Scientist: The surface this antibody covers is a mixed one. A helix presents a row of glutamates, a short loop beside it offers greasy side chains, and a strand edge with a neighbouring loop adds exposed backbone and more acid. The target is a BlaI/MecI/CopY family transcriptional regulator from Lachnospiraceae, possibly one domain of it. Residues are numbered straight along each chain as shown, not by an antibody scheme.
Target: MNRKTLSPRQLQVMEILWEAKEGMTASAIVKSSPDLQINTVQASLRSLVAKKYVQVGDIVYSGTVLSRSYIPLVSREEYLEMSCRQLSRLSGPSLVFANFIQAEKNEALLDELEEMIQQRKKELKEGE
Starting heavy-chain and light-chain: VH: EVQLLESGGDLIQPGGSLRLSCAASGVFLFIYAMSWVRQAPGKGLEWVSIINSKGNTSYADSVKGRFTISRDNSKNTLYLQMHSLRAEDTAVYYCARHPYGLGSDVWGKGTTVTVSS VL: DIVMTQSPSFLSASVGDRVTITCRASQGVDGYLAWYQQKPGKAPKLLIQAATSLLSGVPSRFSGSGSGTEFTLTISSLQPEDFATYYCQQVRSYPLTFGQGTKVEIK

Folding the sequences together gives this model.
Amino acid sequence: MNRKTLSPRQLQVMEILWEAKEGMTASAIVKSSPDLQINTVQASLRSLVAKKYVQVGDIVYSGTVLSRSYIPLVSREEYLEMSCRQLSRLSGPSLVFANFIQAEKNEALLDELEEMIQQRKKELKEGE
Amino acid sequence: EVQLLESGGDLIQPGGSLRLSCAASGVFLFIYAMSWVRQAPGKGLEWVSIINSKGNTSYADSVKGRFTISRDNSKNTLYLQMHSLRAEDTAVYYCARHPYGLGSDVWGKGTTVTVSS
Amino acid sequence: DIVMTQSPSFLSASVGDRVTITCRASQGVDGYLAWYQQKPGKAPKLLIQAATSLLSGVPSRFSGSGSGTEFTLTISSLQPEDFATYYCQQVRSYPLTFGQGTKVEIK
Repeated sequence: MNRKTLSPRQLQVMEILWEAKEGMTASAIVKSSPDLQINTVQASLRSLVAKKYVQVGDIVYSGTVLSRSYIPLVSREEYLEMSCRQLSRLSGPSLVFANFIQAEKNEALLDELEEMIQQRKKELKEGE
Repeated sequence: EVQLLESGGDLIQPGGSLRLSCAASGVFLFIYAMSWVRQAPGKGLEWVSIINSKGNTSYADSVKGRFTISRDNSKNTLYLQMHSLRAEDTAVYYCARHPYGLGSDVWGKGTTVTVSS
Repeated sequence: DIVMTQSPSFLSASVGDRVTITCRASQGVDGYLAWYQQKPGKAPKLLIQAATSLLSGVPSRFSGSGSGTEFTLTISSLQPEDFATYYCQQVRSYPLTFGQGTKVEIK
């Protein structure tokens, strides 16, 4: 299943929706980040709906006005998996992995990944 | 293609213990939240437990303190450790992949647990 | 816990009929609602997520609607392969509770 990749602004909106664990209005999304403006968020939501990343979940009050509340149709896990698969097809898994490692700042995460790699290598040797 | 295969179902006496396994292929289990769902004979679906990608777990009240969900990332396998089994735990147990905030999109075939004297 | 109540629990219908199944939540679920089909001896199959979004490969005769606490699954023209049990599930908050199911049988 191939979905179009997201622009940085669209991904920013998706991150807010994934973190919220509830439906959010455009107004609520704007309040979540000082660098977002209502027109930008509304345009991003319109595009995300068209790309089938987001759907209206409910109609709710935002103050005294009825507004659309939005929910994700694509989880963070699904987006990341699709993105990684697409890049791996184009570049090979080694290049994708190398770029991730070079950019990763979290040493504890790097330690966990190293342990997983070592355990997998051990399993391959034992399976011989 | 993502596939899930449960095993470990058995006939066991009340008070006994059993561990169910769910082997995955086509996906790393730790990427997704994974759940156990059970179905007693002739009855509906009952959500049992979930483990998310960060390792946080949640359980239905009916199994809290008796069941433990876990996973072994190196074996790409999900587990349900069951203790103090009761007759009402008799069911087919399914493992399922549950993308956060969505539905369970991949299911195993189920494994049968029967708890009787 | 959010209690999910389906109605009817059982219905008898003929091929070609329009079938509507209702699922009510004890509190709002923000559209975090899934529908499943289950045939005897088989695992459930996800049909609809986010209350209205059909999964790839699900026939267009299936549709979902609703918001807040009330949701419906509609089969516009029932086919022989649609005789099954249907479940709703809220996925808003743990525990991720199912409705009790609606069995659709041949009239």
What should a reader know about the evidence?

Colleague: Every structure and every binding outcome here is computed, not measured. Whether any of these designs really binds is unknown. Each trial is compared with the reference, the best design so far.

Scientist: The first trial combines heavy-chain G26L and P99G with light-chain G31D and R92Q. Heavy-chain Pro99 packs against target Glu78, and light-chain Arg92 forms a salt bridge with target Glu22. The two glycines only graze the target, at Arg85 for the heavy-chain one and at Gly57 and Ile71 for the light-chain one. What happens?

Colleague: Predicted affinity is far lower, so the reference stays. The model finds no placement it trusts, so there are no new contacts to read. One plausible factor is R92Q, which removes a positive charge facing Glu22, but four mutations came together and none can be singled out.

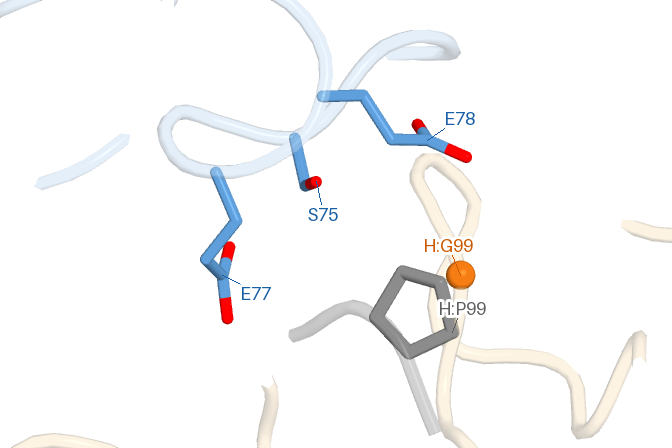
Heavy-chain P99G laid onto the earlier design's pose, with the old side chain gray, the new one orange and target Ser75, Glu77 and Glu78 blue. Here and below, any dashes link polar atoms that lie close in one sampled model; some don't hold up in repeat predictions, and the text doesn't count them.

Scientist: Next, heavy-chain P99L with light-chain G31Q, T52R and S56N. Pro99 packs on target Glu78, Gly31 grazes Gly57 and Ile71, Thr52 hydrogen-bonds to Gln55, and Ser56 grazes Met1.

Colleague: This one is expected to be a stronger binder, and all four mutations enter the reference. Leu99 still packs on Glu78. Light-chain Gln31 hydrogen-bonds to Gln55 and packs on Gly57, while the Arg52 side chain packs on Gln55 and bonds to the backbone of Val56. Asn56 has no steady contact. Heavy-chain Ile31 now packs on Glu77, though light-chain Ser67 and Gly68 lose their contacts with Asp58. Probably the longer polar side chains reach the strand better, but the gain belongs to the group.

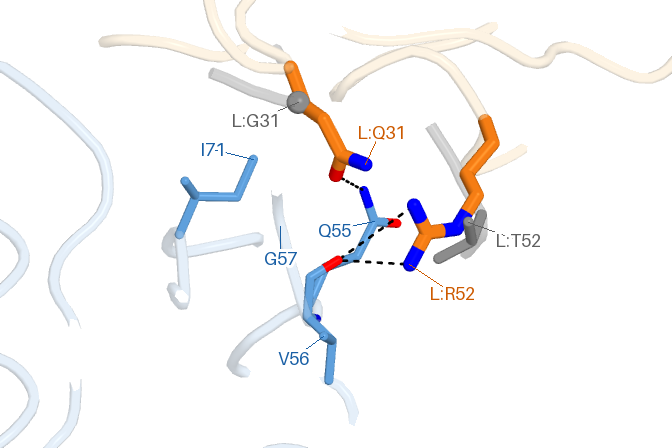
Light-chain G31Q and T52R, with target Gln55, Val56, Gly57 and Ile71.

Scientist: Now heavy-chain F30W and Y100F with light-chain A50E and R52K. Phe30 packs on target Met116, and Tyr100 lightly touches Trp18, Ala20, Lys21 and Ser75. Ala50 hydrogen-bonds to Gln55 through its own backbone, and Arg52 makes the contacts just described.

Colleague: A much weaker binder is expected, and the reference is unchanged. The predicted pose is not dependable, so the contacts give no reason, and the four mutations cannot be separated.

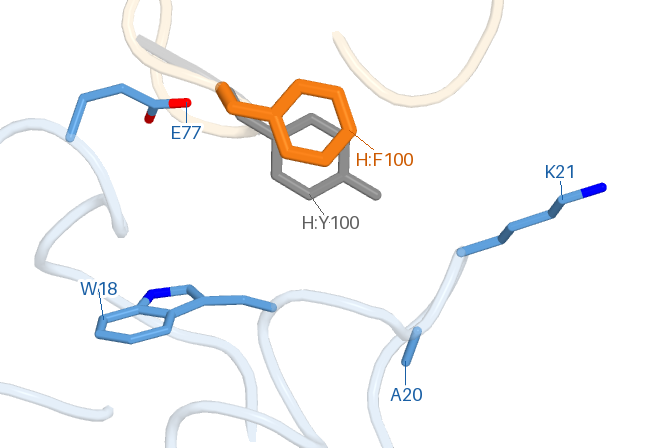
Heavy-chain Y100F laid onto the earlier design's pose, with target Trp18, Ala20, Lys21 and Glu77.

Scientist: Then heavy-chain G101R with light-chain D30H. Gly101 has no steady contact. The Asp30 side chain hydrogen-bonds to the backbone of target Gly23, but sits near Asp58, which carries the same charge.

Colleague: Predicted affinity is higher, and both mutations are carried forward. The Arg101 side chain forms a salt bridge with Glu22 and a hydrogen bond to the backbone of Lys21. His30 hydrogen-bonds to Asp58 and packs on it. Light-chain Ser53 gains packing on Leu73, while light-chain Tyr32 no longer packs on Glu22. The likely reason is charge: one mutation adds a positive group beside an acid, and the other removes a negative one.

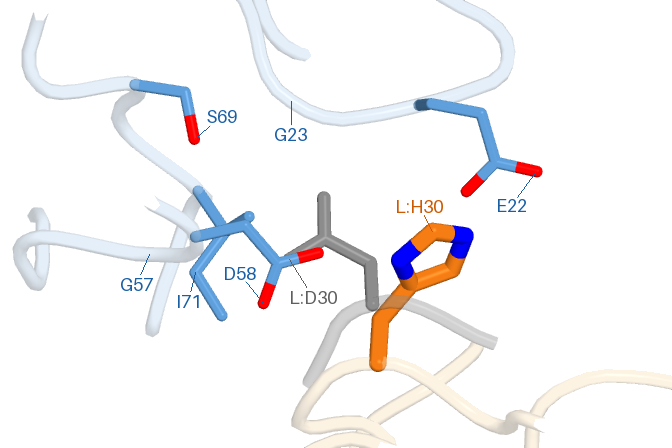
Light-chain D30H, with target Glu22, Gly23, Gly57, Asp58, Ser69 and Ile71.

Scientist: Heavy-chain Y32H and L99I come with light-chain S53G. Tyr32 packs on target Glu77, Glu78 and Glu81 and hydrogen-bonds to Glu81. Leu99 packs on Glu78, and Ser53 on Leu73.

Colleague: The trio is expected to bind far more weakly, so the reference holds. His32 keeps the bond to Glu81 but loses the packing, and Ile99 still packs on Glu78. Gly53 trades its packing for a backbone hydrogen bond to Gln55. Nearby, heavy-chain Leu102 loses Val74, and light-chain Gln31 swaps its bond to Gln55 for packing on Ile71. Histidine's smaller ring may cover the helix less well, though the mutations were not tested apart.

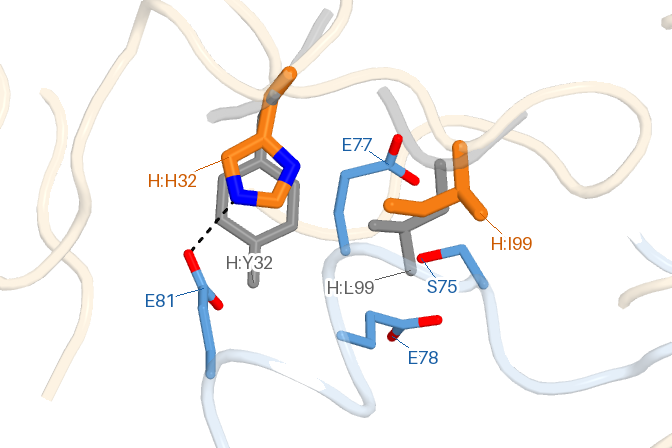
Heavy-chain Y32H and L99I, with target Ser75, Glu77, Glu78 and Glu81.

Scientist: What about heavy-chain N56K and S58E? Neither old residue has a steady contact with the target.

Colleague: Predicted affinity is about the same, and the reference is kept. Lys56 and Glu58 make no steady contact either, which probably explains why even these changes of charge matter little.

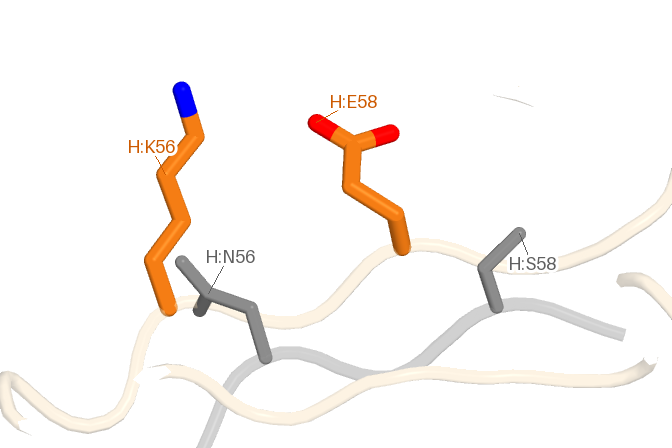
Heavy-chain N56K and S58E, with no target residue close enough to be drawn.

Scientist: Light-chain Q31Y and S53R go together. Gln31 hydrogen-bonds to target Gln55 and packs on Gly57, and Ser53 packs on Leu73.

Colleague: The pair is predicted to bind much more weakly, and neither mutation is kept. Yet contacts are plentiful: Tyr31 packs on Gly57, Asp58 and Ile71, while Arg53 still packs on Leu73 and its side chain bonds to that residue's backbone. Light-chain His30 also gains a hydrogen bond to Glu22. Against that, Arg53 lies near Arg3 of the target, and heavy-chain Arg101 packs on Lys21 instead of pairing with Glu22. Less favorable charge pairing may contribute.

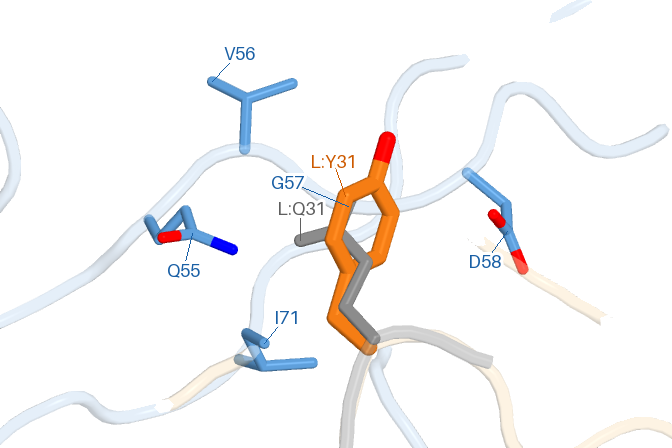
Light-chain Q31Y, with target Gln55, Val56, Gly57, Asp58 and Ile71.

Scientist: And light-chain A50N with R92L? Ala50 offers its backbone to target Gln55, and Arg92 is paired with Glu22.

Colleague: A far weaker binder is expected, leaving the reference in place. No reliable pose emerges. Leucine cannot form Arg92's salt bridge, which may be part of the cost, but A50N changed alongside it.

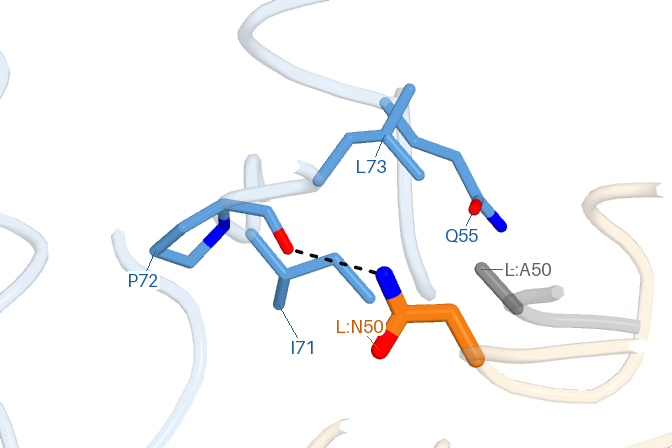
Light-chain A50N, with target Gln55, Ile71, Pro72 and Leu73.

Scientist: Heavy-chain Y32T joins light-chain Q31H and Y32N. Heavy-chain Tyr32 covers the three helix glutamates and bonds to Glu81, Gln31 serves Gln55 and Gly57, and light-chain Tyr32 packs on Ile71.

Colleague: Predicted affinity drops steeply, and the reference remains. The binder's position is too uncertain to list contacts. Losing two aromatic rings at once could remove much of the packing, but Q31H may matter too.

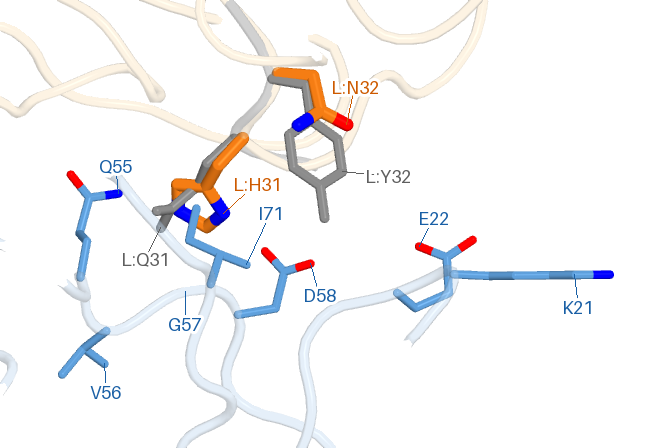
Light-chain Q31H and Y32N, with target Lys21, Glu22, Gln55, Val56, Gly57, Asp58 and Ile71.

Scientist: Four mutations now: heavy-chain S53P and R101Y, light-chain H30R and A50P. Ser53 grazes target Glu77. Arg101 holds Glu22 and the Lys21 backbone, His30 bonds to and packs on Asp58, and Ala50 makes its backbone bond to Gln55.

Colleague: The combination is expected to be a much weaker binder, so nothing carries over. Again the model cannot settle the complex. R101Y gives up a positive charge beside Glu22, a possible factor, but the set hides each mutation's share.

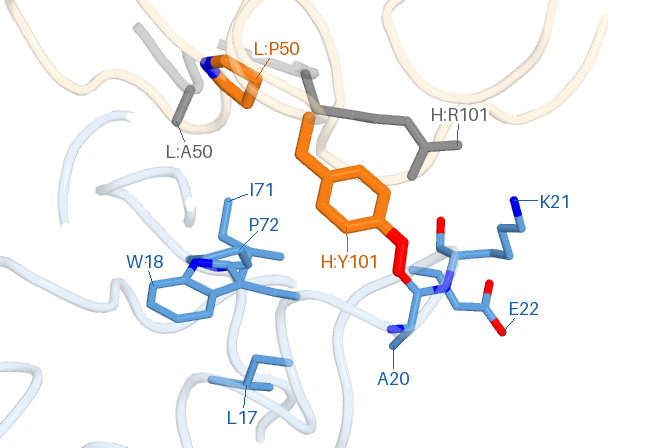
Heavy-chain R101Y and light-chain A50P, with target Leu17, Trp18, Ala20, Lys21, Glu22, Ile71 and Pro72.

Scientist: Heavy-chain F30Y and R97L follow. Phe30 packs on target Met116, and Arg97 brushes Glu81.

Colleague: Much lower affinity is predicted, and the reference stands. With no trustworthy pose, the contacts don't explain it. Replacing Arg97 does remove a positive charge near an acid, which may hurt.

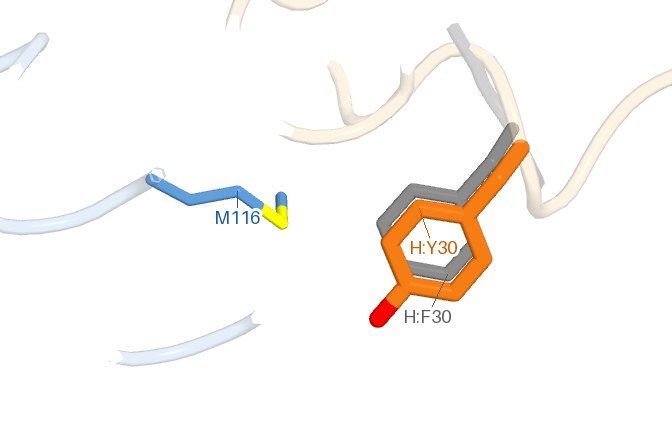
Heavy-chain F30Y, with target Met116.

Scientist: Heavy-chain G26S, I31V and L99F come next. Gly26 makes a backbone hydrogen bond to target Arg85, Ile31 packs on Glu77, and Leu99 packs on Glu78.

Colleague: This is predicted to be a weaker binder, though not drastically so, and the reference is retained. Phe99 packs on both Ser75 and Glu78, and light-chain Gln49 gains a bond to the Leu73 backbone. But Ser26 loses its contact, Val31 barely reaches Glu77, and heavy-chain Tyr32 no longer packs on Glu78 or Glu81. Heavy-chain Asp105 also moves out of Glu78's reach, easing a clash of like charges. The wider packing at 99 probably doesn't repay what the rest of the helix contact loses.

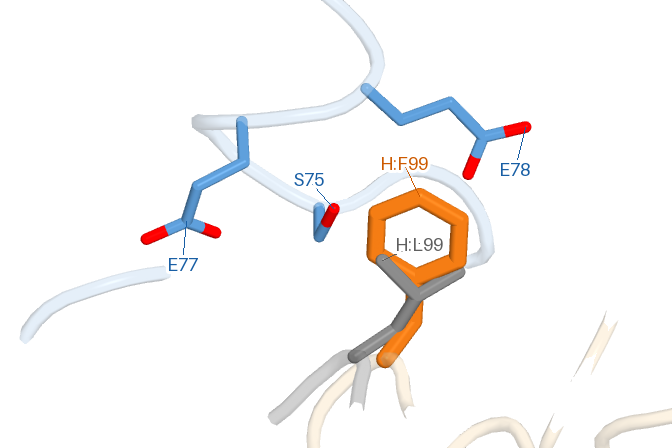
Heavy-chain L99F, with target Ser75, Glu77 and Glu78.

Scientist: Heavy-chain Y32N and S53K are combined with light-chain Y32D and R92N. The old residues are the tyrosine on the helix glutamates, a serine grazing Glu77, the tyrosine on Ile71 and the arginine paired with Glu22.

Colleague: Far weaker binding is expected, and the reference doesn't move. The pose is unresolved. Both aromatic rings and a positive charge disappear, a likely but unseparated set of losses.

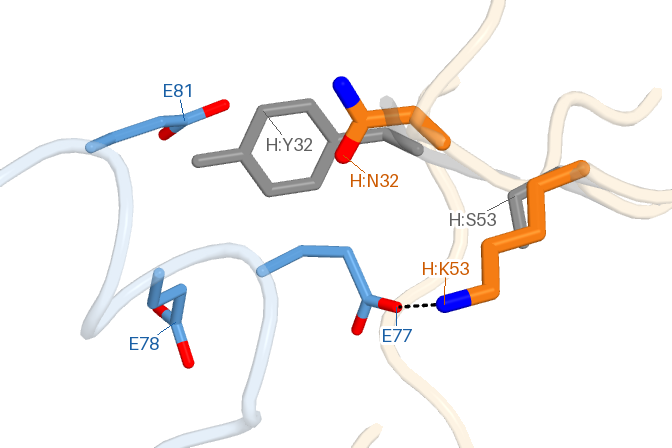
Heavy-chain Y32N and S53K, with target Glu77, Glu78 and Glu81.

Scientist: Now heavy-chain G26Y, V27Y and L102F. Gly26 has its backbone bond to target Arg85, Val27 lightly touches Glu81 and Arg85, and Leu102 packs on Leu73 and Val74.

Colleague: Despite added contact, predicted affinity is much lower, so the reference is unaltered. Tyr27 packs on Glu81, and Phe102 spreads over Pro72, Leu73, Val74 and Ser75. Light-chain His30 bonds to Glu22, and light-chain Gln31 packs on Ile71. The visible loss is Gly26's bond, which hardly accounts for so large a drop.

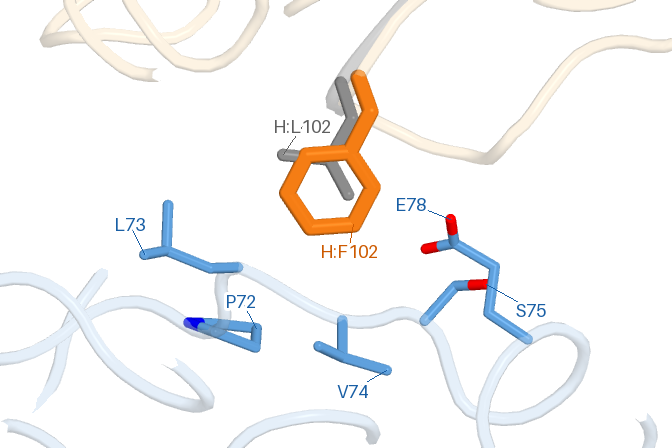
Heavy-chain L102F in this trial, with target Pro72, Leu73, Val74, Ser75 and Glu78.

Scientist: Light-chain R52I, N56S and R92N? Arg52 packs on target Gln55 and bonds to the Val56 backbone, Asn56 grazes Met1, and Arg92 pairs with Glu22.

Colleague: No real change in affinity is predicted, and the reference stays. Ile52 keeps the packing on Gln55 without the hydrogen bond, while Ser56 and Asn92 have no steady contact. Heavy-chain Arg101 leaves Glu22, packs on Lys21 and bonds to the Ala20 backbone. Light-chain His30 exchanges its bond to Asp58 for packing on Glu22, and Gln31 loses its bond to Gln55. The contacts don't show why so many losses cost so little.

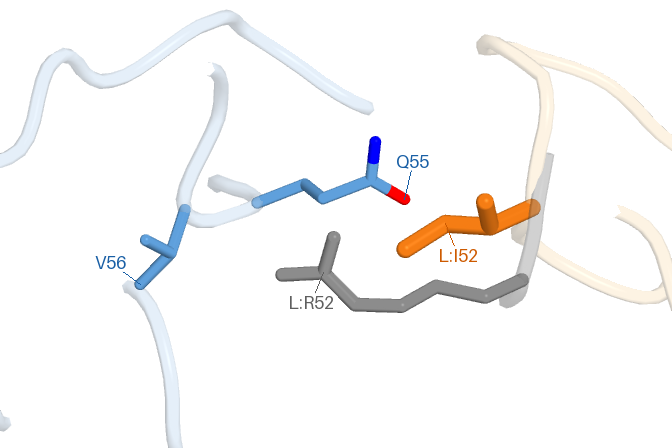
Light-chain R52I, with target Gln55 and Val56.

Scientist: Heavy-chain L102F returns, this time with light-chain R52K. Leu102 sits on target Leu73 and Val74, and Arg52 on Gln55 and the Val56 backbone.

Colleague: A much weaker binder is expected, and the reference survives. The model gives no firm placement, so the contacts cannot say which mutation is responsible.

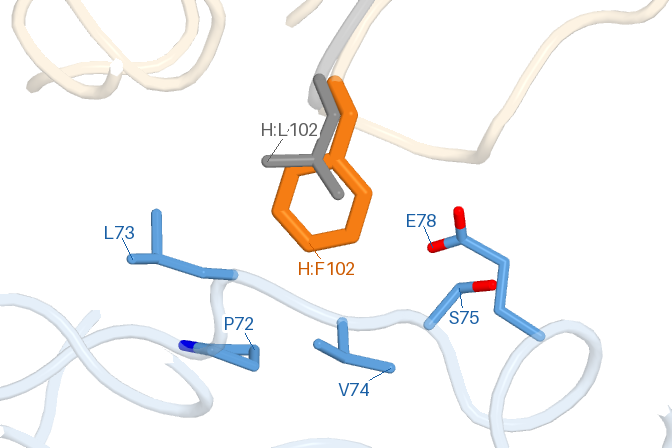
Heavy-chain L102F in this trial, with target Pro72, Leu73, Val74, Ser75 and Glu78.

Scientist: Heavy-chain V27R, N52D and H98Y? Val27 grazes target Glu81 and Arg85, and the other two have no steady contact.

Colleague: The trio is expected to be a stronger binder and becomes the new reference. None of the new residues touches the target steadily. Instead, heavy-chain Phe28 gains packing on Glu81 and Cys84, and Ile31 on Leu80. The benefit therefore looks indirect, and it can't be assigned to one mutation.

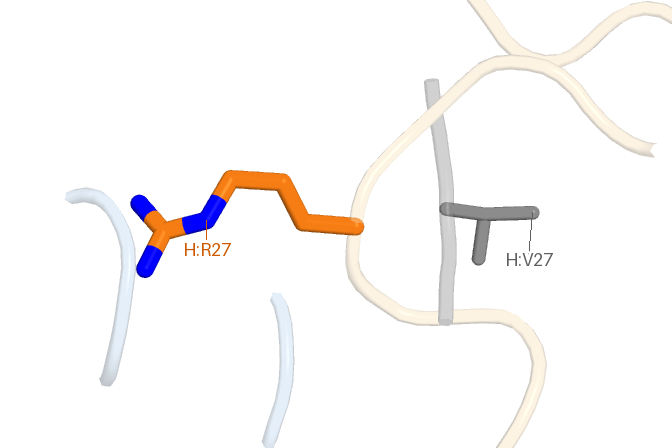
Heavy-chain V27R, with the old binder laid onto the new pose and no target residue close enough to be drawn.

Scientist: So which design finishes as the best?

Colleague: That last one. It carries heavy-chain V27R, N52D, H98Y, P99L and G101R, and light-chain D30H, G31Q, T52R and S56N. It is expected to be a far stronger binder than the start, with a confidently modelled interface.
Final heavy-chain and light-chain: VH: EVQLLESGGDLIQPGGSLRLSCAASGRFLFIYAMSWVRQAPGKGLEWVSIIDSKGNTSYADSVKGRFTISRDNSKNTLYLQMHSLRAEDTAVYYCARYLYRLGSDVWGKGTTVTVSS VL: DIVMTQSPSFLSASVGDRVTITCRASQGVHQYLAWYQQKPGKAPKLLIQAARSLLNGVPSRFSGSGSGTEFTLTISSLQPEDFATYYCQQVRSYPLTFGQGTKVEIK

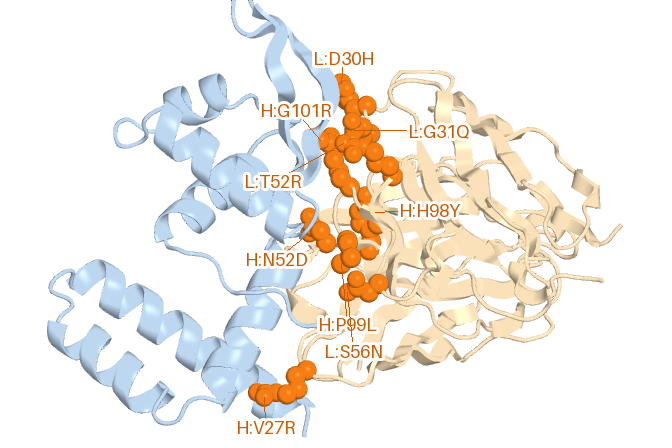
The whole final complex, target pale blue and binder pale orange, with side chains that differ from the start as orange spheres.

Scientist: What does this target want from a binder?

Colleague: On the glutamate helix, the predictions favor aromatic and greasy side chains that also leave room for a hydrogen bond or a positive charge. Heavy-chain Tyr32 does both jobs, and every set replacing it with His, Thr or Asn fares far worse. Phe28 and Ile31 add packing, and Arg97 pairs with Glu81. At 99, leucine belongs to a favored set, while sets with Gly, Ile or Phe lose ground.

Scientist: And the loops and strand?

Colleague: Heavy-chain Leu102 suits the greasy loop at Leu73 and Val74; both sets with Phe there do much worse. Near Glu22 and Asp58, the favored design uses heavy-chain Arg101 and light-chain His30 and Arg92. Positive charge isn't a cure-all, though: the set with Arg at light-chain 30 fails badly in prediction, and Arg92 is replaced without penalty in one set. Along the strand, light-chain Gln31 and the backbone of Ala50 meet Gln55, and all three sets changing Ala50 do far worse. Arg52 is useful but replaceable, since a set with Ile holds level while both sets with Lys drop.

Scientist: What should a designer avoid?

Colleague: Avoid adding negative charge beside the acids, stripping out the tyrosines, or trusting extra contacts alone, since larger side chains sometimes accompany much weaker predicted binding. Most mutations were tried in groups, so these are leanings to test one at a time, not settled rules.